Mutations in a minibinder against the Cronobacter sakazakii ribonuclease P protein

The target is the protein component of ribonuclease P from Cronobacter sakazakii.

Target sequence: MVKLAFPRELRLLTPAHFTFVFQQPQRAGTPQITILGRLNSLGHPRIGLTVAKKNVKRAHERNRIKRLTRESFRLRQHELPPMDFVVVAKRGIADLDNRELSEALEKLWRRHCRLVRGS

Starting binder sequence: PSEEVLELIAEFKMVLLDRGGNGGMSESFLELVRDHEASPDQYRELKRVARDFARENGIPFDIPQ

All structures and outcomes below are computed predictions, plausible but untested by experiment.

The first variant carries p.Glu3Trp in the binder's first helix, and predicted binding is greatly reduced. Glu3 forms a salt bridge with target Arg70, whereas the tryptophan variant cannot be placed reliably on the target. A bulky, neutral ring probably suits this basic patch poorly. The starting design remains the running best.

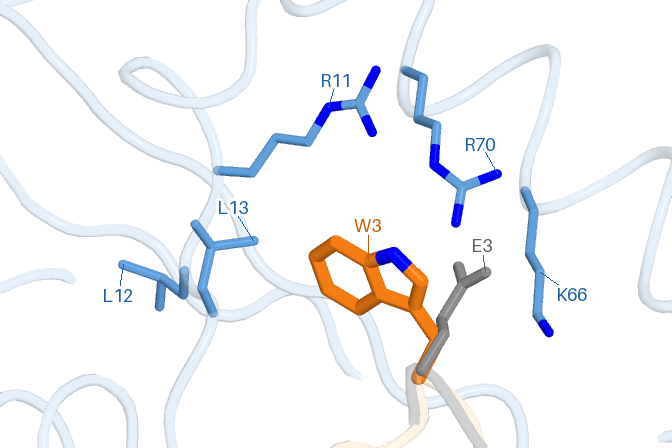
Binder mutation p.Glu3Trp, with the old side chain in gray, the new one in orange, and target residues including Arg11, Lys66 and Arg70 in blue. Only one of the repeated predictions is pictured each time, with dashes for its possible hydrogen bonds; the discussion ignores those that don't recur across predictions.

Combining p.Glu7Trp, p.Ala10Arg and p.Glu11Asn makes the modelled interaction much weaker. In the running best, binder Glu7 hydrogen bonds with target Thr50 and the Val51 backbone and pairs with Lys66. Binder Ala10 rests on target Phe18 and Thr50, and binder Glu11 pairs with target Lys54. The variant has no dependable pose. Removing two acids and adding an arginine near lysines is plausibly unfavorable, but the three effects cannot be separated.

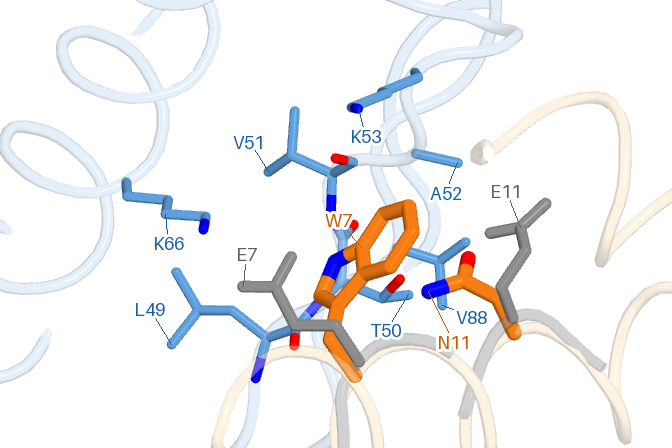
Mutations p.Glu7Trp and p.Glu11Asn, overlaid on the earlier pose near target Thr50, Val51, Ala52 and Lys66.

With p.Glu7His, p.Glu11Leu and p.Leu17His, predicted binding falls sharply. The same two glutamates are removed, and a polar ring replaces the binder leucine that lies against target Pro25 and Leu36. No clear binding mode emerges, so lost charge pairing and lost hydrophobic contact both remain possible causes.

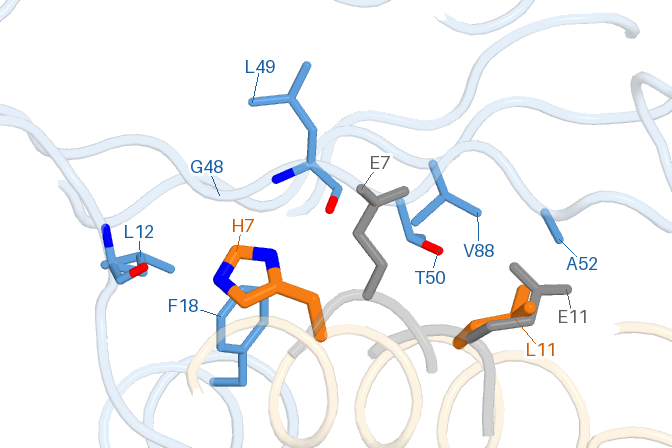
Mutations p.Glu7His and p.Glu11Leu, overlaid on the earlier pose near target Leu49, Thr50 and Ala52.

The single mutation p.Leu6Thr greatly weakens the modelled interaction. Binder Leu6 nestles among target Leu13, Thr14, Pro15 and Phe18, and with threonine the binder's placement becomes uncertain. The shorter, more polar side chain probably cannot fill this largely hydrophobic site.

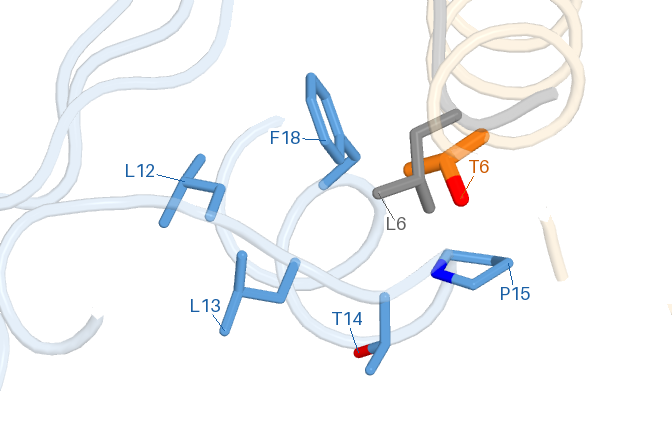
Mutation p.Leu6Thr beside target Leu13, Thr14, Pro15 and Phe18.

The next variant combines p.Lys13Leu, p.Met25Ala and p.Asp35Glu, and predicted binding is improved. Binder Lys13 touches target Thr19 and Phe22 and hydrogen bonds to the threonine. Leucine gives up that bond but also reaches target Phe18, which may suit this aromatic surface better. In the binder's second helix, position 25 has no lasting target contact in either form, and Glu35 only grazes target Lys54, against which Asp35 had rested. Binder Phe53 also gains contact with target Thr19 and Phe22. No one mutation can be credited, and all three enter the running best.

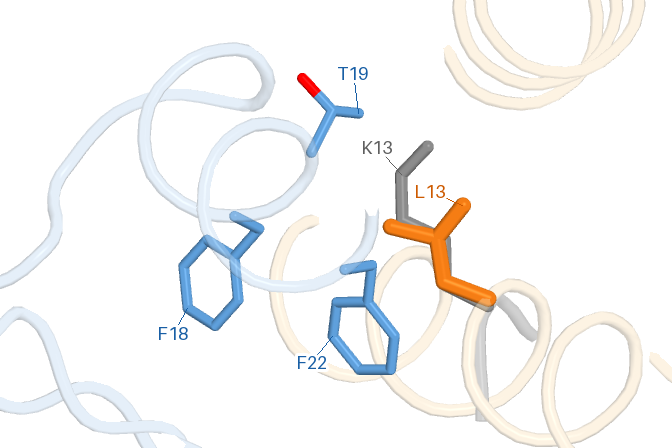
Mutation p.Lys13Leu with target Phe18, Thr19 and Phe22.

With p.Leu32Val in the second helix, the modelled interaction gets stronger. Neither side chain steadily touches the target, but binder Glu35 gains a salt bridge to target Lys54, while binder Phe53 leaves target Phe22. The effect is presumably indirect, perhaps a shift in how the helix sits. Val32 is carried forward.

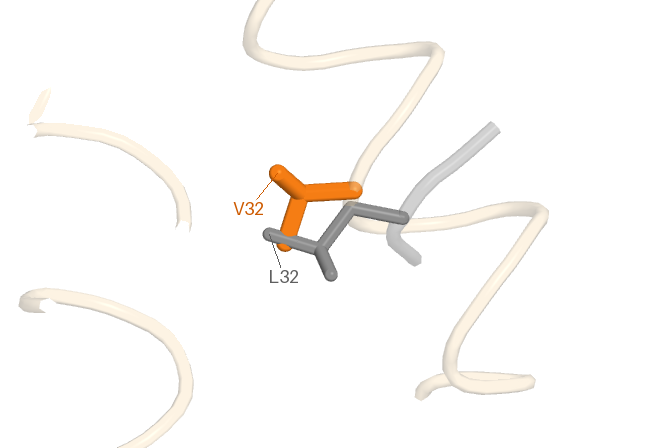
Mutation p.Leu32Val, with no target residue near enough to show.

Predicted binding is greatly reduced by p.Glu11Val. In the running best, binder Glu11 hydrogen bonds to target Thr50 and lies against both Thr50 and Ala52. Valine keeps only the Ala52 contact, suggesting that this position needs a longer, polar side chain to engage the target strand.

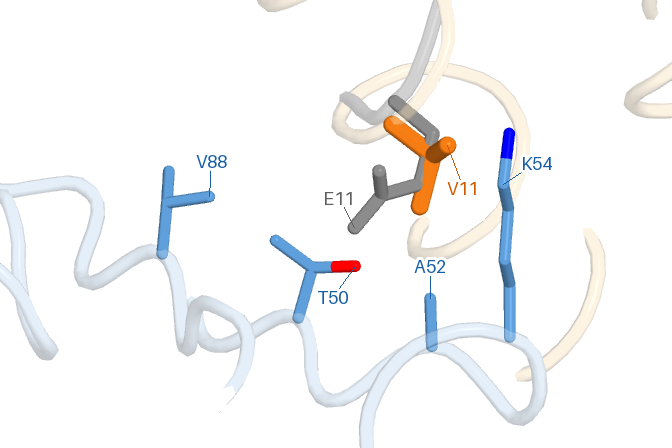
Mutation p.Glu11Val with target Thr50, Ala52, Lys54 and Val88.

The p.Leu6Met variant has a weaker modelled interaction. Methionine still meets target Thr14, Pro15 and Phe18 but misses Leu13, and binder Glu7 loses its hydrogen bond to the target Val51 backbone. Taken with the threonine result, this suggests that leucine's shape matters as well as its hydrophobicity.

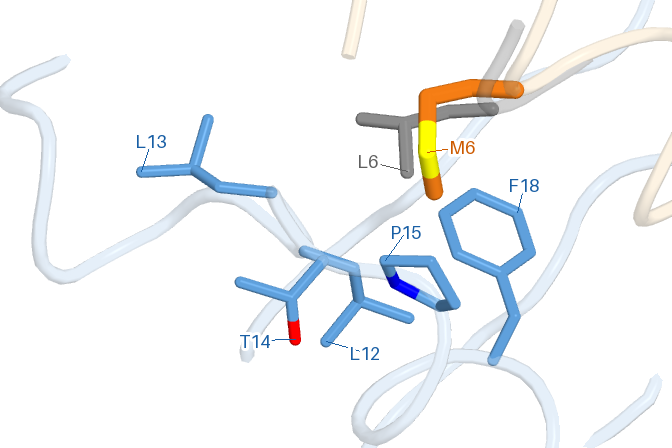
Mutation p.Leu6Met among target Leu13, Thr14, Pro15 and Phe18.

Introducing p.Leu13Ala reduces predicted binding. Binder Leu13 spans target Phe18, Thr19 and Phe22, whereas alanine reaches only Phe22. Binder Ala10 and Met14 pick up contacts nearby, but these apparently do not make up for the missing hydrophobic bulk.

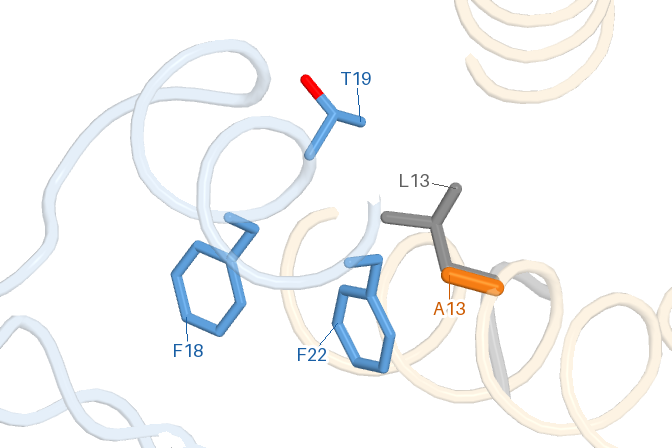
Mutation p.Leu13Ala facing target Phe18, Thr19 and Phe22.

With p.Ile9Leu, the modelled interaction gets weaker. Both isomers rest against target Pro15, and the contacts do not explain the difference.

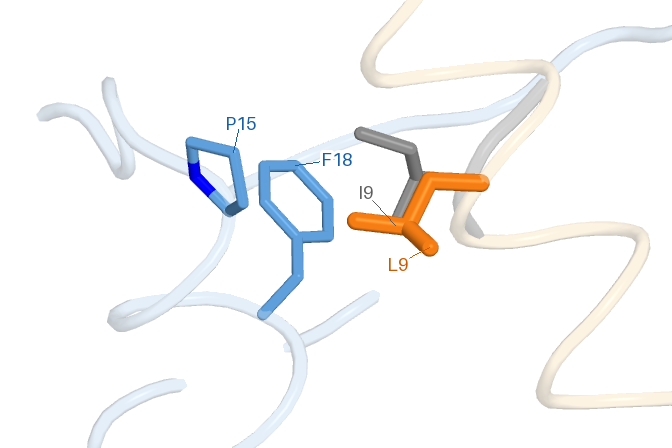
Mutation p.Ile9Leu beside target Pro15 and Phe18.

At the binder's N terminus, p.Pro1Asp leaves predicted binding essentially unchanged. Aspartate gives up proline's contact with target Pro15. Binder Glu3 also loses its salt bridge to target Arg70, and binder Glu7 and Glu11 lose hydrogen bonds to target Thr50. New contacts may compensate, since binder Glu4, Glu11 and Met14 now engage target Lys53, Asn55 and Leu36, respectively. The running best keeps Pro1.

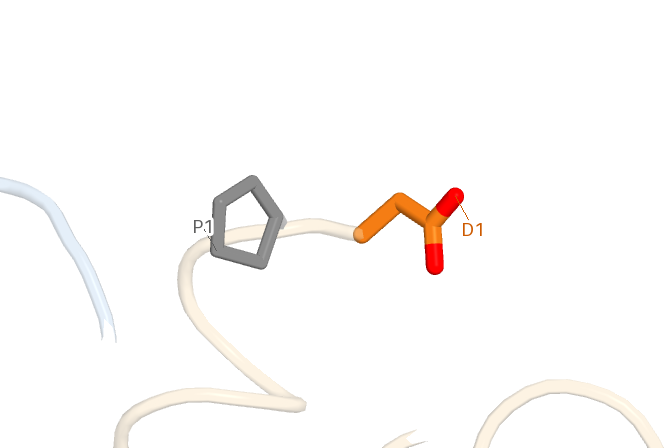
Mutation p.Pro1Asp, with the old binder overlaid on the new pose and no target residue close enough to draw.

The mutation p.Ile9Tyr improves predicted binding. Tyrosine keeps isoleucine's contact with target Pro15, extends to Phe18 and hydrogen bonds to Thr19, which binder Leu13 no longer touches. A ring tipped with a hydroxyl seems well matched to this mix of nonpolar and polar groups on the target helix. Tyr9 joins the running best.

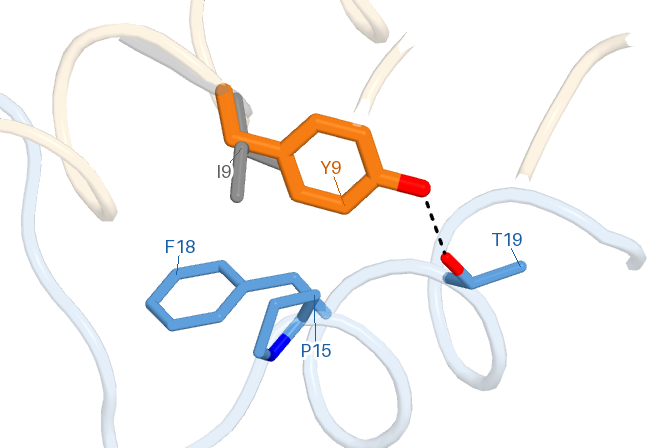
Mutation p.Ile9Tyr with target Pro15, Phe18 and Thr19.

When p.Leu13Ala is made on this new background, the modelled interaction gets much weaker. Alanine retains target Phe22 but loses Phe18. Farther along the helix, binder Leu17 leaves target Pro25, and binder Asp18 loses its salt bridge to target Arg27. Tyr9 evidently cannot stand in for binder Leu13, which may also help seat this end of the helix.

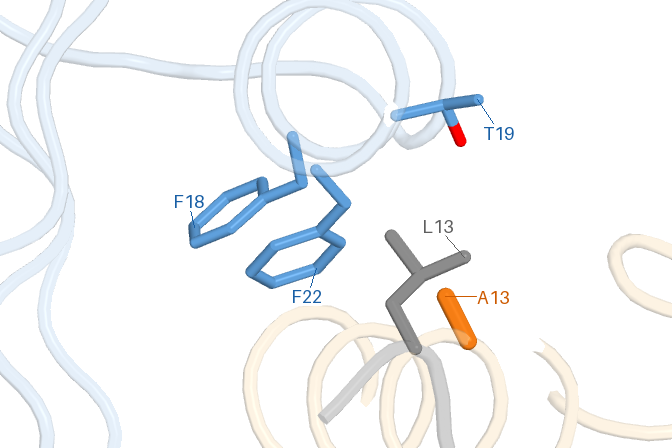
Mutation p.Leu13Ala alongside target Phe18, Thr19 and Phe22.

Together, p.Ala10Leu, p.Glu11Gln and p.Leu17Met reduce predicted binding. Binder Leu10 adds target Phe22 and Val86 to alanine's contacts, and binder Gln11 keeps the hydrogen bond to target Thr50 but packs less against it and has no charge. Binder Met17 holds target Phe22 while losing Pro25 and Leu36. Crowding at position 10 or the losses at 11 and 17 could each be responsible.

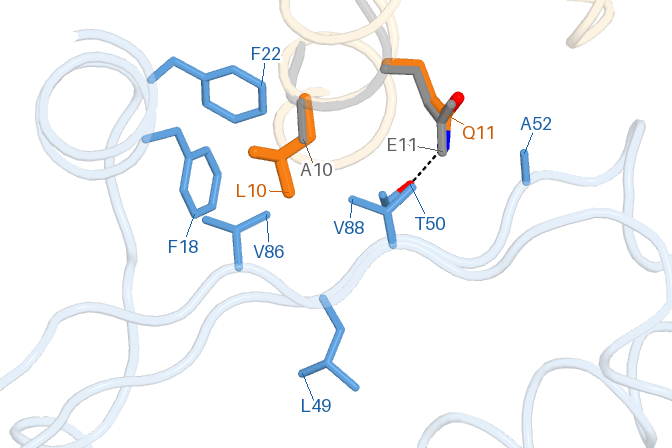
Mutations p.Ala10Leu and p.Glu11Gln near target Phe18, Phe22, Thr50, Ala52 and Val86.

Predicted binding drops steeply with p.Tyr9Ala. Alanine still touches target Pro15, but the Phe18 contact and the Thr19 hydrogen bond disappear, and binder Pro1, Glu11 and Leu17 lose contacts too. This supports the view that tyrosine's reach along the target helix is valuable.

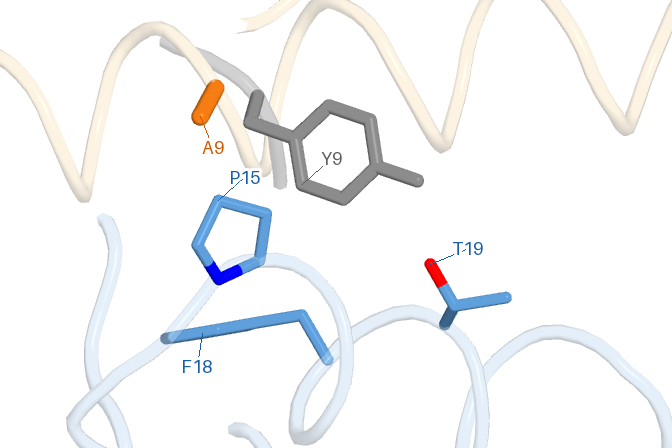
Mutation p.Tyr9Ala facing target Pro15, Phe18 and Thr19.

In the p.Tyr9Gln variant, the modelled interaction is weaker. Glutamine lies against target Pro15 and hydrogen bonds to its backbone and to Thr19, but it does not meet Phe18. The penalty is smaller than with alanine, suggesting that polar contacts provide part of tyrosine's benefit and that the ring adds more.

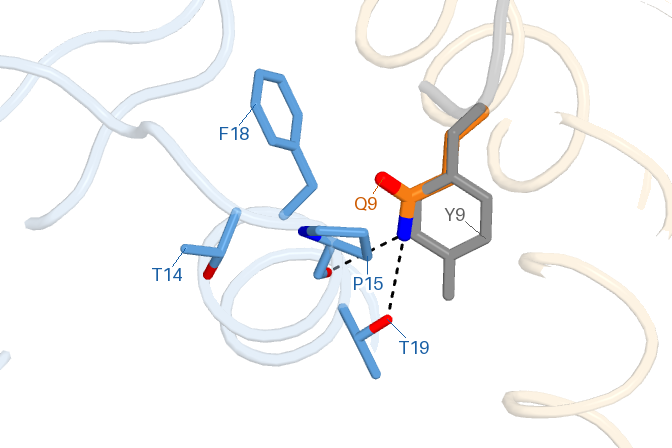
Mutation p.Tyr9Gln with target Thr14, Pro15, Phe18 and Thr19.

Combining p.Ala25Phe, p.Val49Leu and p.Ile63Val leaves predicted binding about the same. Binder positions 25 and 63 make no persistent target contact, and either residue at position 49, in the third helix, touches target Pro15. Binder His36 loses contact with target Ala52 at no evident net cost. These mutations are not carried forward.

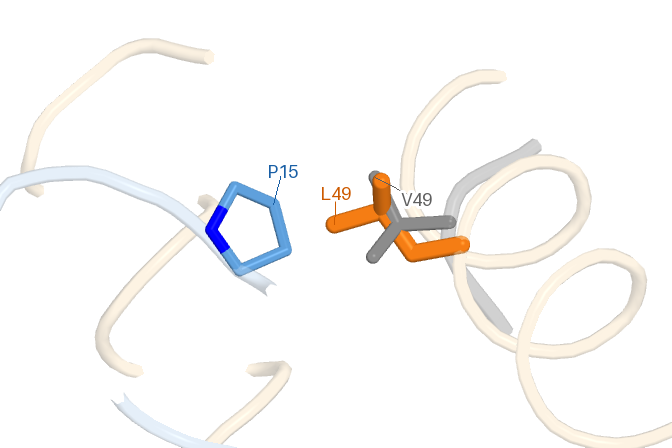
Mutation p.Val49Leu beside target Pro15.

With p.Leu13Glu, the modelled interaction becomes far weaker. Glutamate touches target Thr19 and Phe22 and hydrogen bonds to the threonine, much as the original lysine did, but it loses Phe18. The bond probably cannot repay the cost of placing a charge against an aromatic patch.

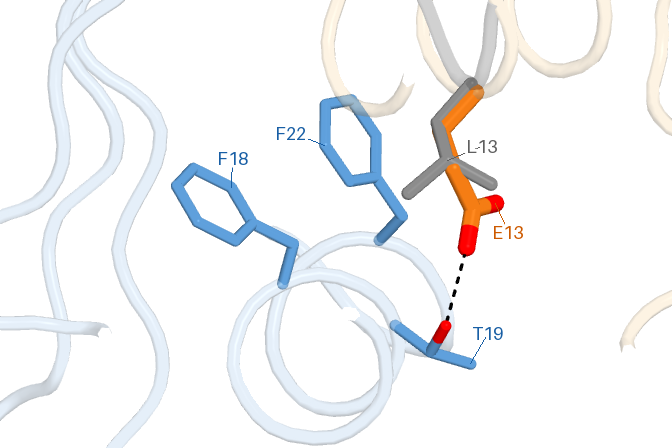
Mutation p.Leu13Glu with target Phe18, Thr19 and Phe22.

The loop mutation p.Gly21Ala leaves predicted binding effectively unchanged. Neither residue is in steady contact with the target, and the running best keeps Gly21.

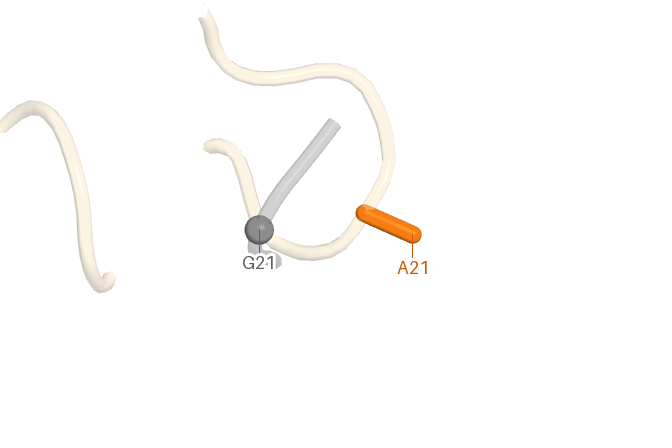
Mutation p.Gly21Ala, with no target residue within drawing range.

The best design overall carries p.Ile9Tyr, p.Lys13Leu, p.Met25Ala, p.Leu32Val and p.Asp35Glu. Its predicted binding is greatly improved over the start, and its interface is modelled with confidence.

Final binder sequence: PSEEVLELYAEFLMVLLDRGGNGGASESFLEVVREHEASPDQYRELKRVARDFARENGIPFDIPQ

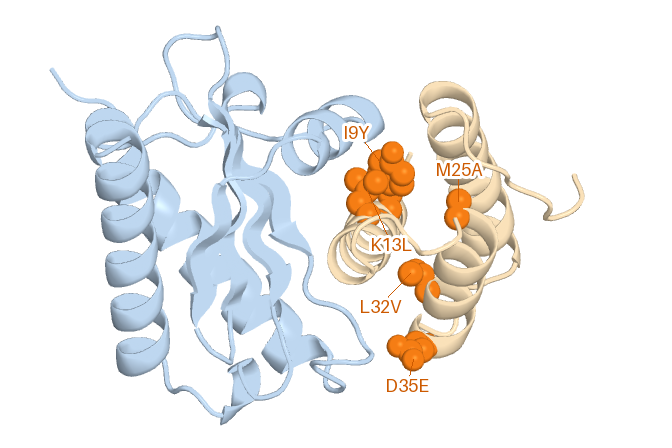
The final complex, with the target in pale blue, the binder in pale orange, and side chains that differ from the start as orange spheres.

Against this target, the predictions favor a binder whose first helix presents a hydrophobic face to target Pro15, Phe18 and Phe22. They prefer leucine at binder position 6, tyrosine at 9 for both ring contact and a hydrogen bond to target Thr19, and leucine at 13. Binder Ala10, Met14 and Leu17 complete this face, although none is tested alone. Acidic residues border it: binder Glu3 pairs with target Lys66 and Arg70, Glu7 with target Lys66, and Asp18 with target Arg27, while Glu7 and Glu11 hydrogen bond to target Thr50. In the binder's second helix, valine is favored at 32, possibly because it helps Glu35 pair with target Lys54.

The predictions argue against shrinking binder positions 6, 9 or 13, placing an acid at 13, or trading the interface glutamates of the first helix for nonpolar or aromatic residues. Even conservative exchanges at 6 and 9 can weaken the modelled interaction, whereas positions 1, 21, 25, 49 and 63 appear tolerant of the mutations tried.